Researcher: The target is large ribosomal subunit protein eL31 from Aeropyrum pernix: MPSEGTWVYVVNLRRVYWGRRTRRAIRAVRMVREFVRRHTKADEVVIDNELNNYIWSRSREKPPARVKIIVSIREEEPEEGGERIRKAVVRLAGRKLRPGRYKG

The starting antibody Fv is: VH: QVQLQQSGPRLVRPSQTLSLTCAISGDSVSSNSAAWSWIRQSPSRGLEWLGRTYYRSDWYNDYAVSVKSRITVNPDTSRNQFTLQLNSVTPEDTALYYCARHDYDSEGYYFDYWGQGTLVTVSS VL: QSALTQPASVSGSPGQSITISCTGTSSDVGGYNYVSWYQQHPDKAPKVLLYEVSNRPSGVSSRFSGSKSGNTASLTISGLQAEDQADYHCSSYTSDSTYVFGGGTKLTVL

Modeller: All structures and binding effects here are computed estimates, which only experiments could confirm.

Researcher: Numbering sequentially along each chain, the first variant has heavy Y60→V in CDR-H2 and light S97→N in CDR-L3. Would these be expected to raise or lower binding?

Modeller: Neither, most likely. The starting design has no reliable placement on the target and the variant is equally poor, leaving no contacts to interpret. The start remains the current lead.

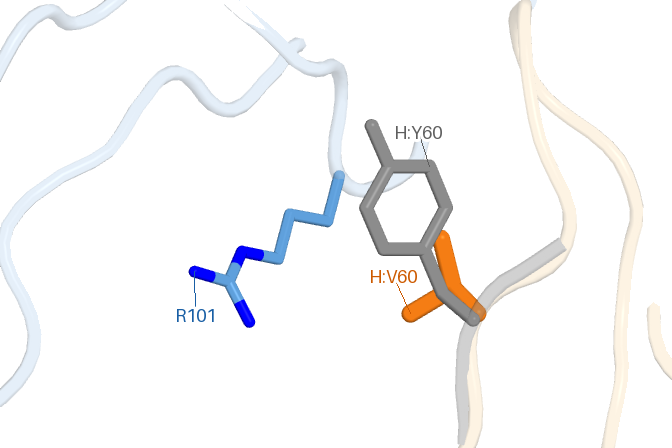
Heavy Y60→V near target R101, with the old binder overlaid on the new pose, the old side chain gray, the new orange and the target blue. Here and below, any dashes link polar atoms that lie close in one sampled model; the text goes by what most predictions agree on, which may be fewer bonds.

Researcher: Is a variant with light G31→D and Y32→W, in CDR-L1, predicted to bind worse?

Modeller: No, about as poorly. Its position is still uncertain, and neither replacement is kept.

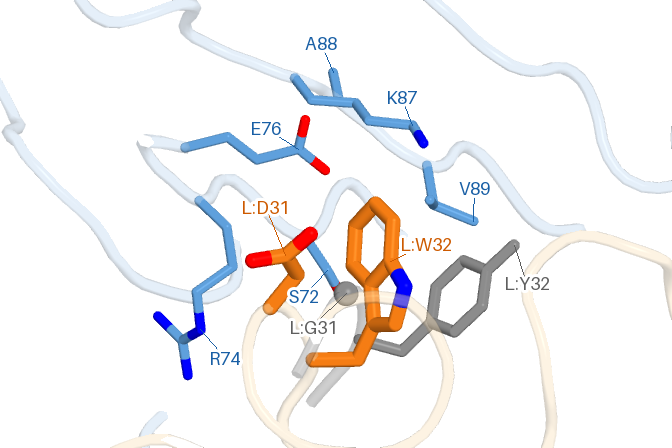
Light G31→D and Y32→W with target S72, R74, E76, K87 and V89.

Researcher: Does light Y32→F alone, removing the hydroxyl, cost any predicted binding?

Modeller: No cost, but no gain. The antibody still docks unconvincingly, so the current lead stands.

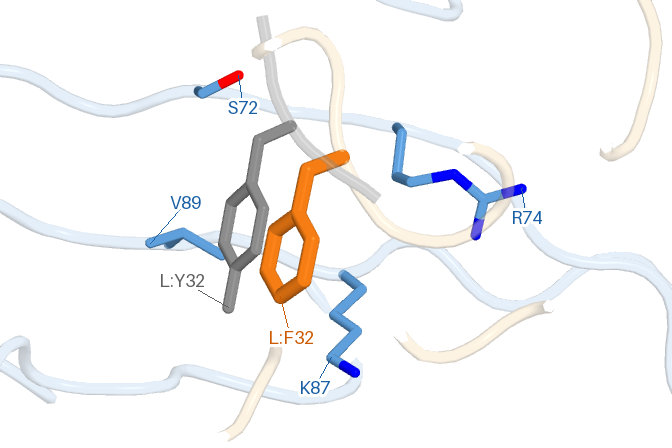
Light Y32→F with target S72, R74, K87 and V89.

Researcher: Would heavy E107→Y in CDR-H3, together with light Y32→W, be expected to raise or lower binding?

Modeller: Raise it, most likely, and by a lot. A defined complex emerges. Heavy Y107 lies against target T6, Y102 and K103, hydrogen-bonding to the K103 backbone while its own backbone bonds to target R91. Light W32 covers target V46 and V89.

The rings plausibly supply two anchors, with the broad indole suiting the nonpolar valines. Light W32 did not help earlier alongside light D31, but neither replacement is isolated here. Both enter the current lead.

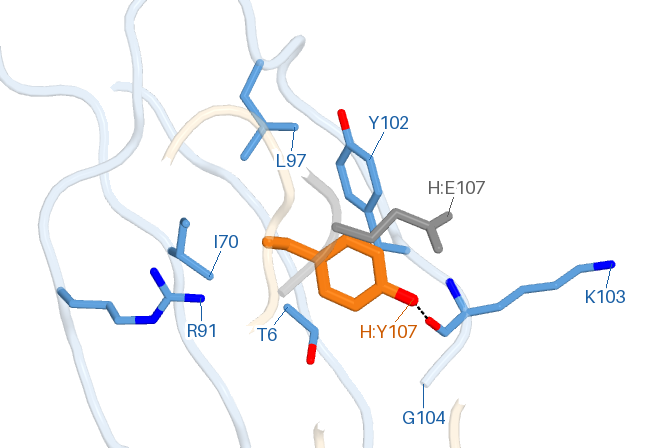
Heavy E107→Y with target T6, R91, Y102 and K103, the old binder overlaid on the new pose.

Researcher: Next come heavy S57→D and Y107→E. The serine, in CDR-H2, only grazes target Y54 and S57, while the tyrosine makes the contacts just described. Is this variant predicted to bind worse?

Modeller: Yes, far worse. The defined binding mode disappears. That fits a need for a ring at heavy 107, which a charged glutamate cannot supply, although the new aspartate may contribute. Both are dropped.

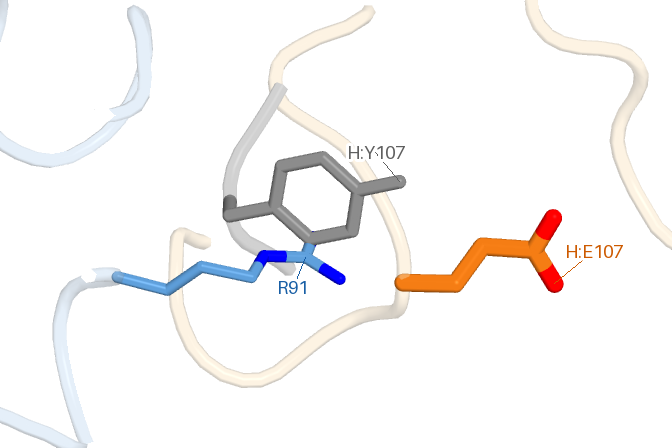
Heavy Y107→E near target R91, the old binder overlaid on the new pose.

Researcher: Consider heavy R56→Y with light S36→T, D96→S and Y99→W. Heavy R56, in CDR-H2, rests against target Y54 and L92. Light D96 brushes target N49, and the other two have no consistent contact. Does this cost any predicted binding?

Modeller: No, it gains, and all four join the current lead. Heavy Y56 keeps both neighbours and adds a hydrogen bond to the backbone of target A93. None of the new light residues steadily touches the target. Elsewhere, heavy Y109 gains a hydrogen bond to target E50, while heavy Y60 loses one to the backbone of target N53.

A ring may suit that aromatic and aliphatic patch better than arginine, though the light replacements could act indirectly.

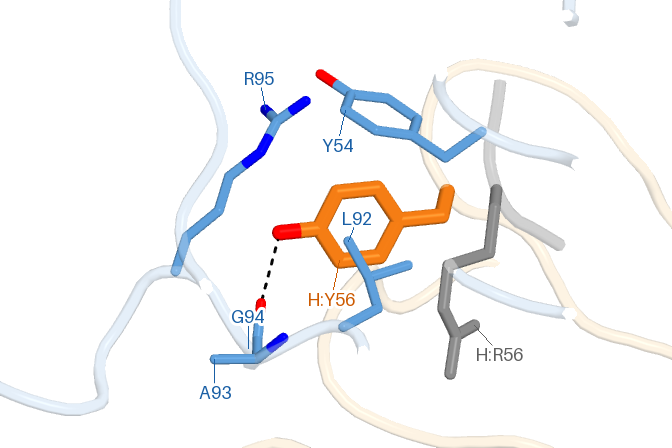
Heavy R56→Y with target Y54, L92 and A93.

Researcher: In CDR-H3, take heavy Y107→F and Y109→W. The first tyrosine bonds to the backbone of target K103; the second bonds to target E50 and leans on R91. Would you expect higher or lower binding than the current lead?

Modeller: Much lower, most likely. Heavy F107 sits against target I70, Y102 and K103, and heavy W109 still meets target R91, but both side-chain hydrogen bonds vanish, as does one from light S97 to target D48. Ring packing alone seems insufficient, though the blame cannot be divided. Neither is kept.

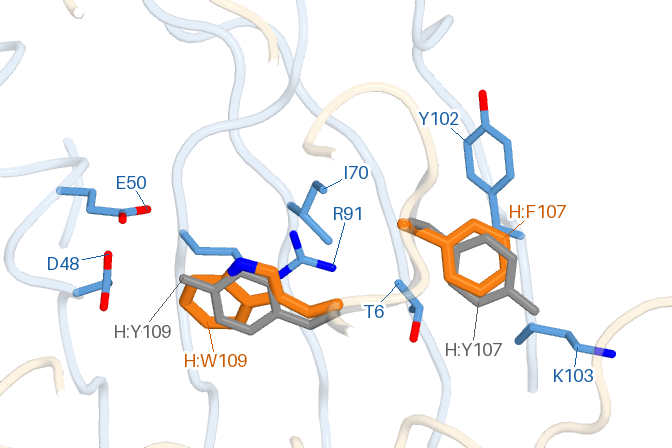
Heavy Y107→F and Y109→W with target E50, I70, R91, Y102 and K103.

Researcher: Now heavy Y109→W comes with light N33→D and S95→Y. Light N33, in CDR-L1, hydrogen-bonds to target S72 and R74; light S95, in CDR-L3, has no regular partner. Is this variant predicted to bind worse?

Modeller: No, about equally. Light D33 forms a salt bridge with target R74, and light Y95 hydrogen-bonds to target K87. However, target E50 loses its bond to heavy 109 and its salt bridge with heavy R52, and heavy Y107 trades its bonds to target R91 and K103 for one to T6. Gains and losses may cancel. The current lead stays.

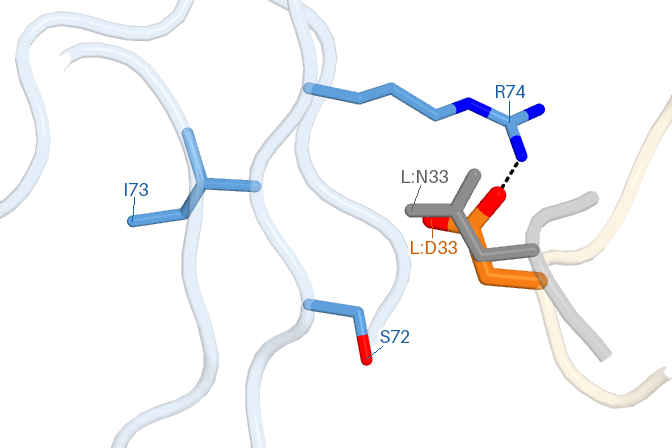
Light N33→D with target S72, I73 and R74.

Researcher: Another variant combines heavy N32→D, H102→Q and Y109→W with light N33→D and E52→Y. Heavy N32, in CDR-H1, skims target R95, and heavy H102 skims target R91. Light E52, in CDR-L2, hydrogen-bonds to target T6. Is there any cost in binding?

Modeller: No cost; predicted binding roughly holds. Heavy D32 and light D33 form salt bridges with target R95 and R74, respectively. Light Y52 bonds to target T6, S72 and K103. Heavy Q102 has no lasting contact, heavy W109 touches target E50 without a hydrogen bond, and heavy D105 and Y107 lose bonds to target R95 and R91. Those CDR-H3 losses may offset the new pairings. Nothing carries forward.

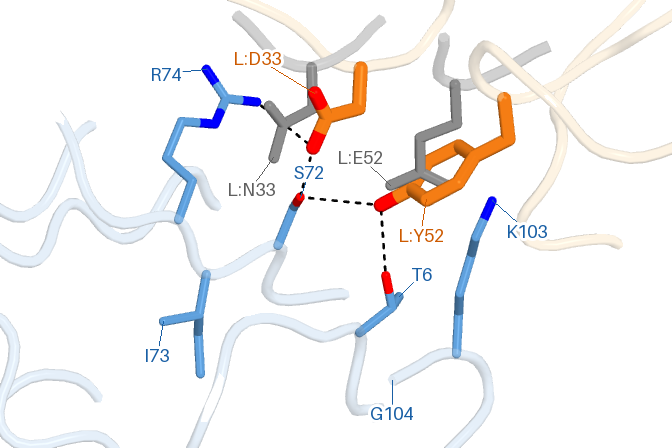
Light E52→Y and N33→D with target T6, S72, R74 and K103.

Researcher: Suppose heavy Y109→W and light E52→Y come instead with heavy D58→K and R101→K, two positions lacking stable target contacts. Would that be expected to raise or lower binding?

Modeller: Neither; it would likely stay about level. Light Y52 bonds to target T6 and S72 and reaches K103 and G104. Heavy K58 just grazes target S57, and heavy K101 remains out of contact. Heavy W109 again lacks the bond to target E50, and CDR-L1 loses contacts with target V46, S72 and R74, perhaps balancing the gains. The current lead is unchanged.

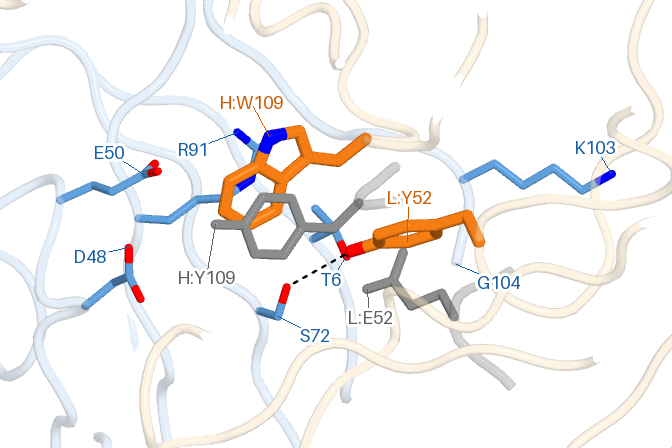
Light E52→Y and heavy Y109→W with target T6, E50, S72, R91, K103 and G104.

Researcher: What about heavy N32→D and D58→K with light E52→Y and S95→Y? Of the old residues, only light E52 has a definite contact, with target T6. Is this variant predicted to bind worse?

Modeller: No, better, and it becomes the current lead. Heavy D32 forms a salt bridge with target R95, while heavy K58 remains peripheral. Light Y52 bonds to target T6 and S72 and lies against G104. Light Y95 covers target V46 and V89 and bonds to K87, as light W32 gives up target V46.

Each replacement has appeared in a variant that merely held level, always with heavy W109. Keeping heavy Y109 and its bond to target E50 may let their benefits show, but the combinations differ in other ways too.

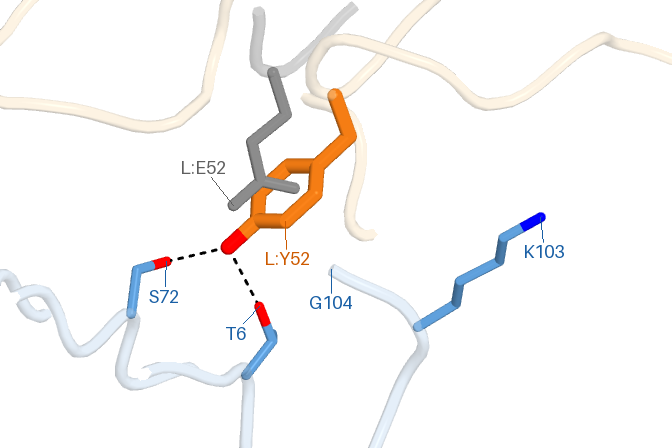
Light E52→Y with target T6, S72, K103 and G104.

Researcher: Heavy Y107 now rests on target Y102 and bonds to the K103 backbone. Does heavy Y107→F by itself cost anything?

Modeller: Yes, predicted binding falls. The phenylalanine contacts target T6, I70, L97 and Y102, and its backbone bonds to target R91, yet the bond to target K103 is gone. Heavy Y60 also loses its bond to target N53. Since only the hydroxyl is removed, its hydrogen bonding probably matters more than the added packing. The tyrosine stays.

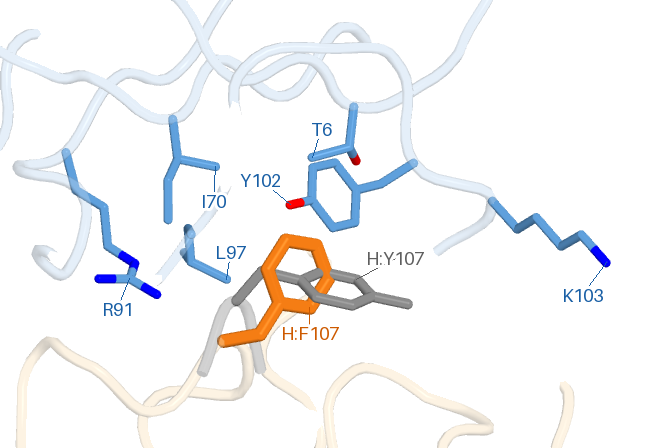
Heavy Y107→F with target T6, I70, L97, Y102 and K103.

Researcher: Take heavy Y60→H with light G30→Y and S97→Q. Heavy Y60 lies against target N53 and S57, bonding to the N53 backbone. The light G30 backbone bonds to target R74, and light S97 bonds to target D48 and the N49 backbone. Would binding be expected to rise or fall?

Modeller: Fall, most likely. Heavy H60 retains only the packing with target N53. Light Y30 keeps the backbone bond and adds contact with target R74 and E76. Light Q97 bonds to target I47 and N49, but no longer to D48. Despite new contacts elsewhere, target R91 loses hydrogen bonds from heavy S106 and light Y34. Disturbing this polar network may explain the drop, with no single replacement implicated. None is kept.

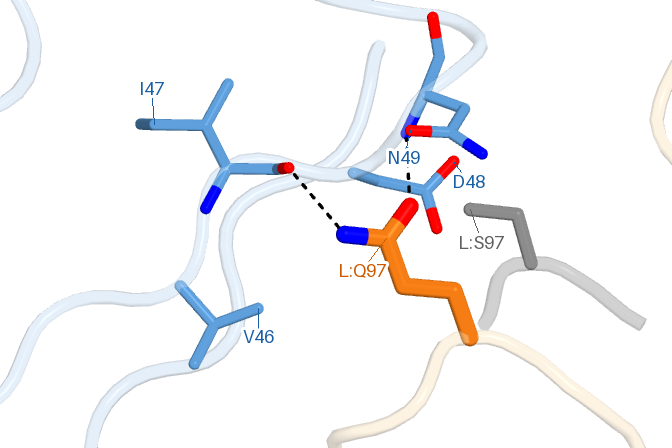
Light S97→Q with target V46, I47, D48 and N49.

Researcher: Next are heavy S57→E and Y109→W with light N33→D. Heavy S57 touches target S57, heavy Y109 bonds to target E50, and light N33 now only brushes target G104. Is this variant predicted to bind worse?

Modeller: No, about equally. Heavy E57 hydrogen-bonds to target Y54 and forms a salt bridge with R95; light D33 does likewise with target S72 and R74. Lost hydrogen bonds may cancel that: heavy 109 to target E50, and heavy Y54 and Y60 to target N53. The current lead stands.

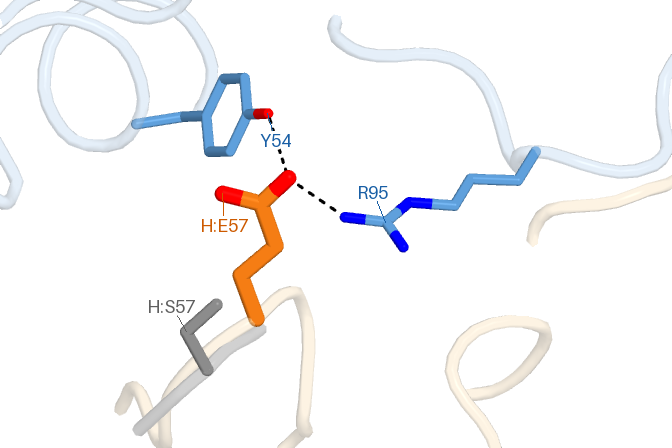
Heavy S57→E with target Y54 and R95, the old binder overlaid on the new pose.

Researcher: Does heavy Y56→R with heavy Y107→F cost any binding? The first tyrosine rests on target Y54 and L92, and the second engages target Y102 and K103.

Modeller: Yes, predicted binding drops, so neither is adopted. Heavy R56 keeps target L92 and forms a salt bridge with target E50, but leaves target Y54. Heavy F107 meets target T6, L97 and Y102 without bonding to K103. Phenylalanine alone already incurs a penalty, so the arginine's share is unclear.

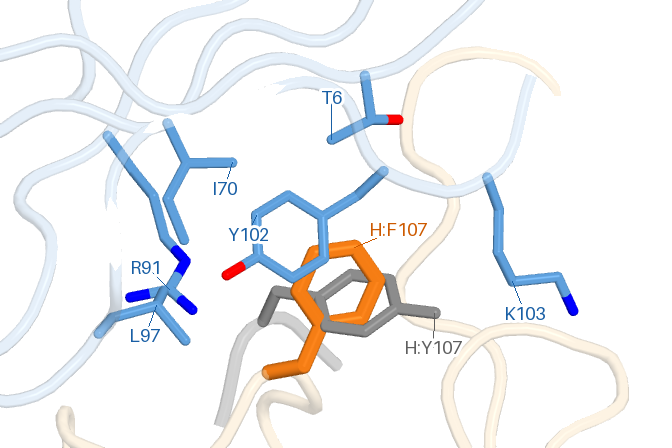
Heavy Y107→F with target T6, L97, Y102 and K103.

Researcher: Which design is best overall?

Modeller: The one carrying heavy N32→D, R56→Y, D58→K and E107→Y, with light Y32→W, S36→T, E52→Y, S95→Y, D96→S and Y99→W. It is predicted to bind far better than the start, with moderate confidence in its modelled interface.

Its sequence is: VH: QVQLQQSGPRLVRPSQTLSLTCAISGDSVSSDSAAWSWIRQSPSRGLEWLGRTYYYSKWYNDYAVSVKSRITVNPDTSRNQFTLQLNSVTPEDTALYYCARHDYDSYGYYFDYWGQGTLVTVSS VL: QSALTQPASVSGSPGQSITISCTGTSSDVGGWNYVTWYQQHPDKAPKVLLYYVSNRPSGVSSRFSGSKSGNTASLTISGLQAEDQADYHCSSYTYSSTWVFGGGTKLTVL

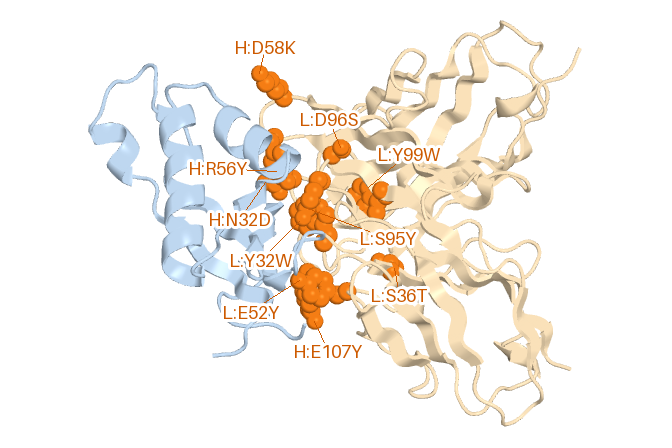
The whole final complex, with the target pale blue, the binder pale orange and side chains that differ from the start as orange spheres.

Researcher: What does this target want from a binder?

Modeller: The predictions favor aromatic side chains, especially tyrosines that both pack and hydrogen-bond. The clearest case is heavy Y107, beside target Y102 and the K103 backbone. Supported only in combination are light W32 and Y95 around target V46 and V89, heavy Y56 against target Y54 and L92, light Y52 at target T6 and S72, and an acidic heavy D32 opposite target R95.

They also favor preserving the polar network: heavy R52, Y104 and Y109 around target E50, heavy Y54 and Y60 at target N53, light Y93 and S97 at target D48, and heavy S106 and light Y34 at target R91.

They argue against phenylalanine at heavy 107, and probably glutamate too. No variant with tryptophan at heavy 109 improves predicted binding, and extra salt bridges or bulk offer no assured gain when existing hydrogen bonds are lost in exchange.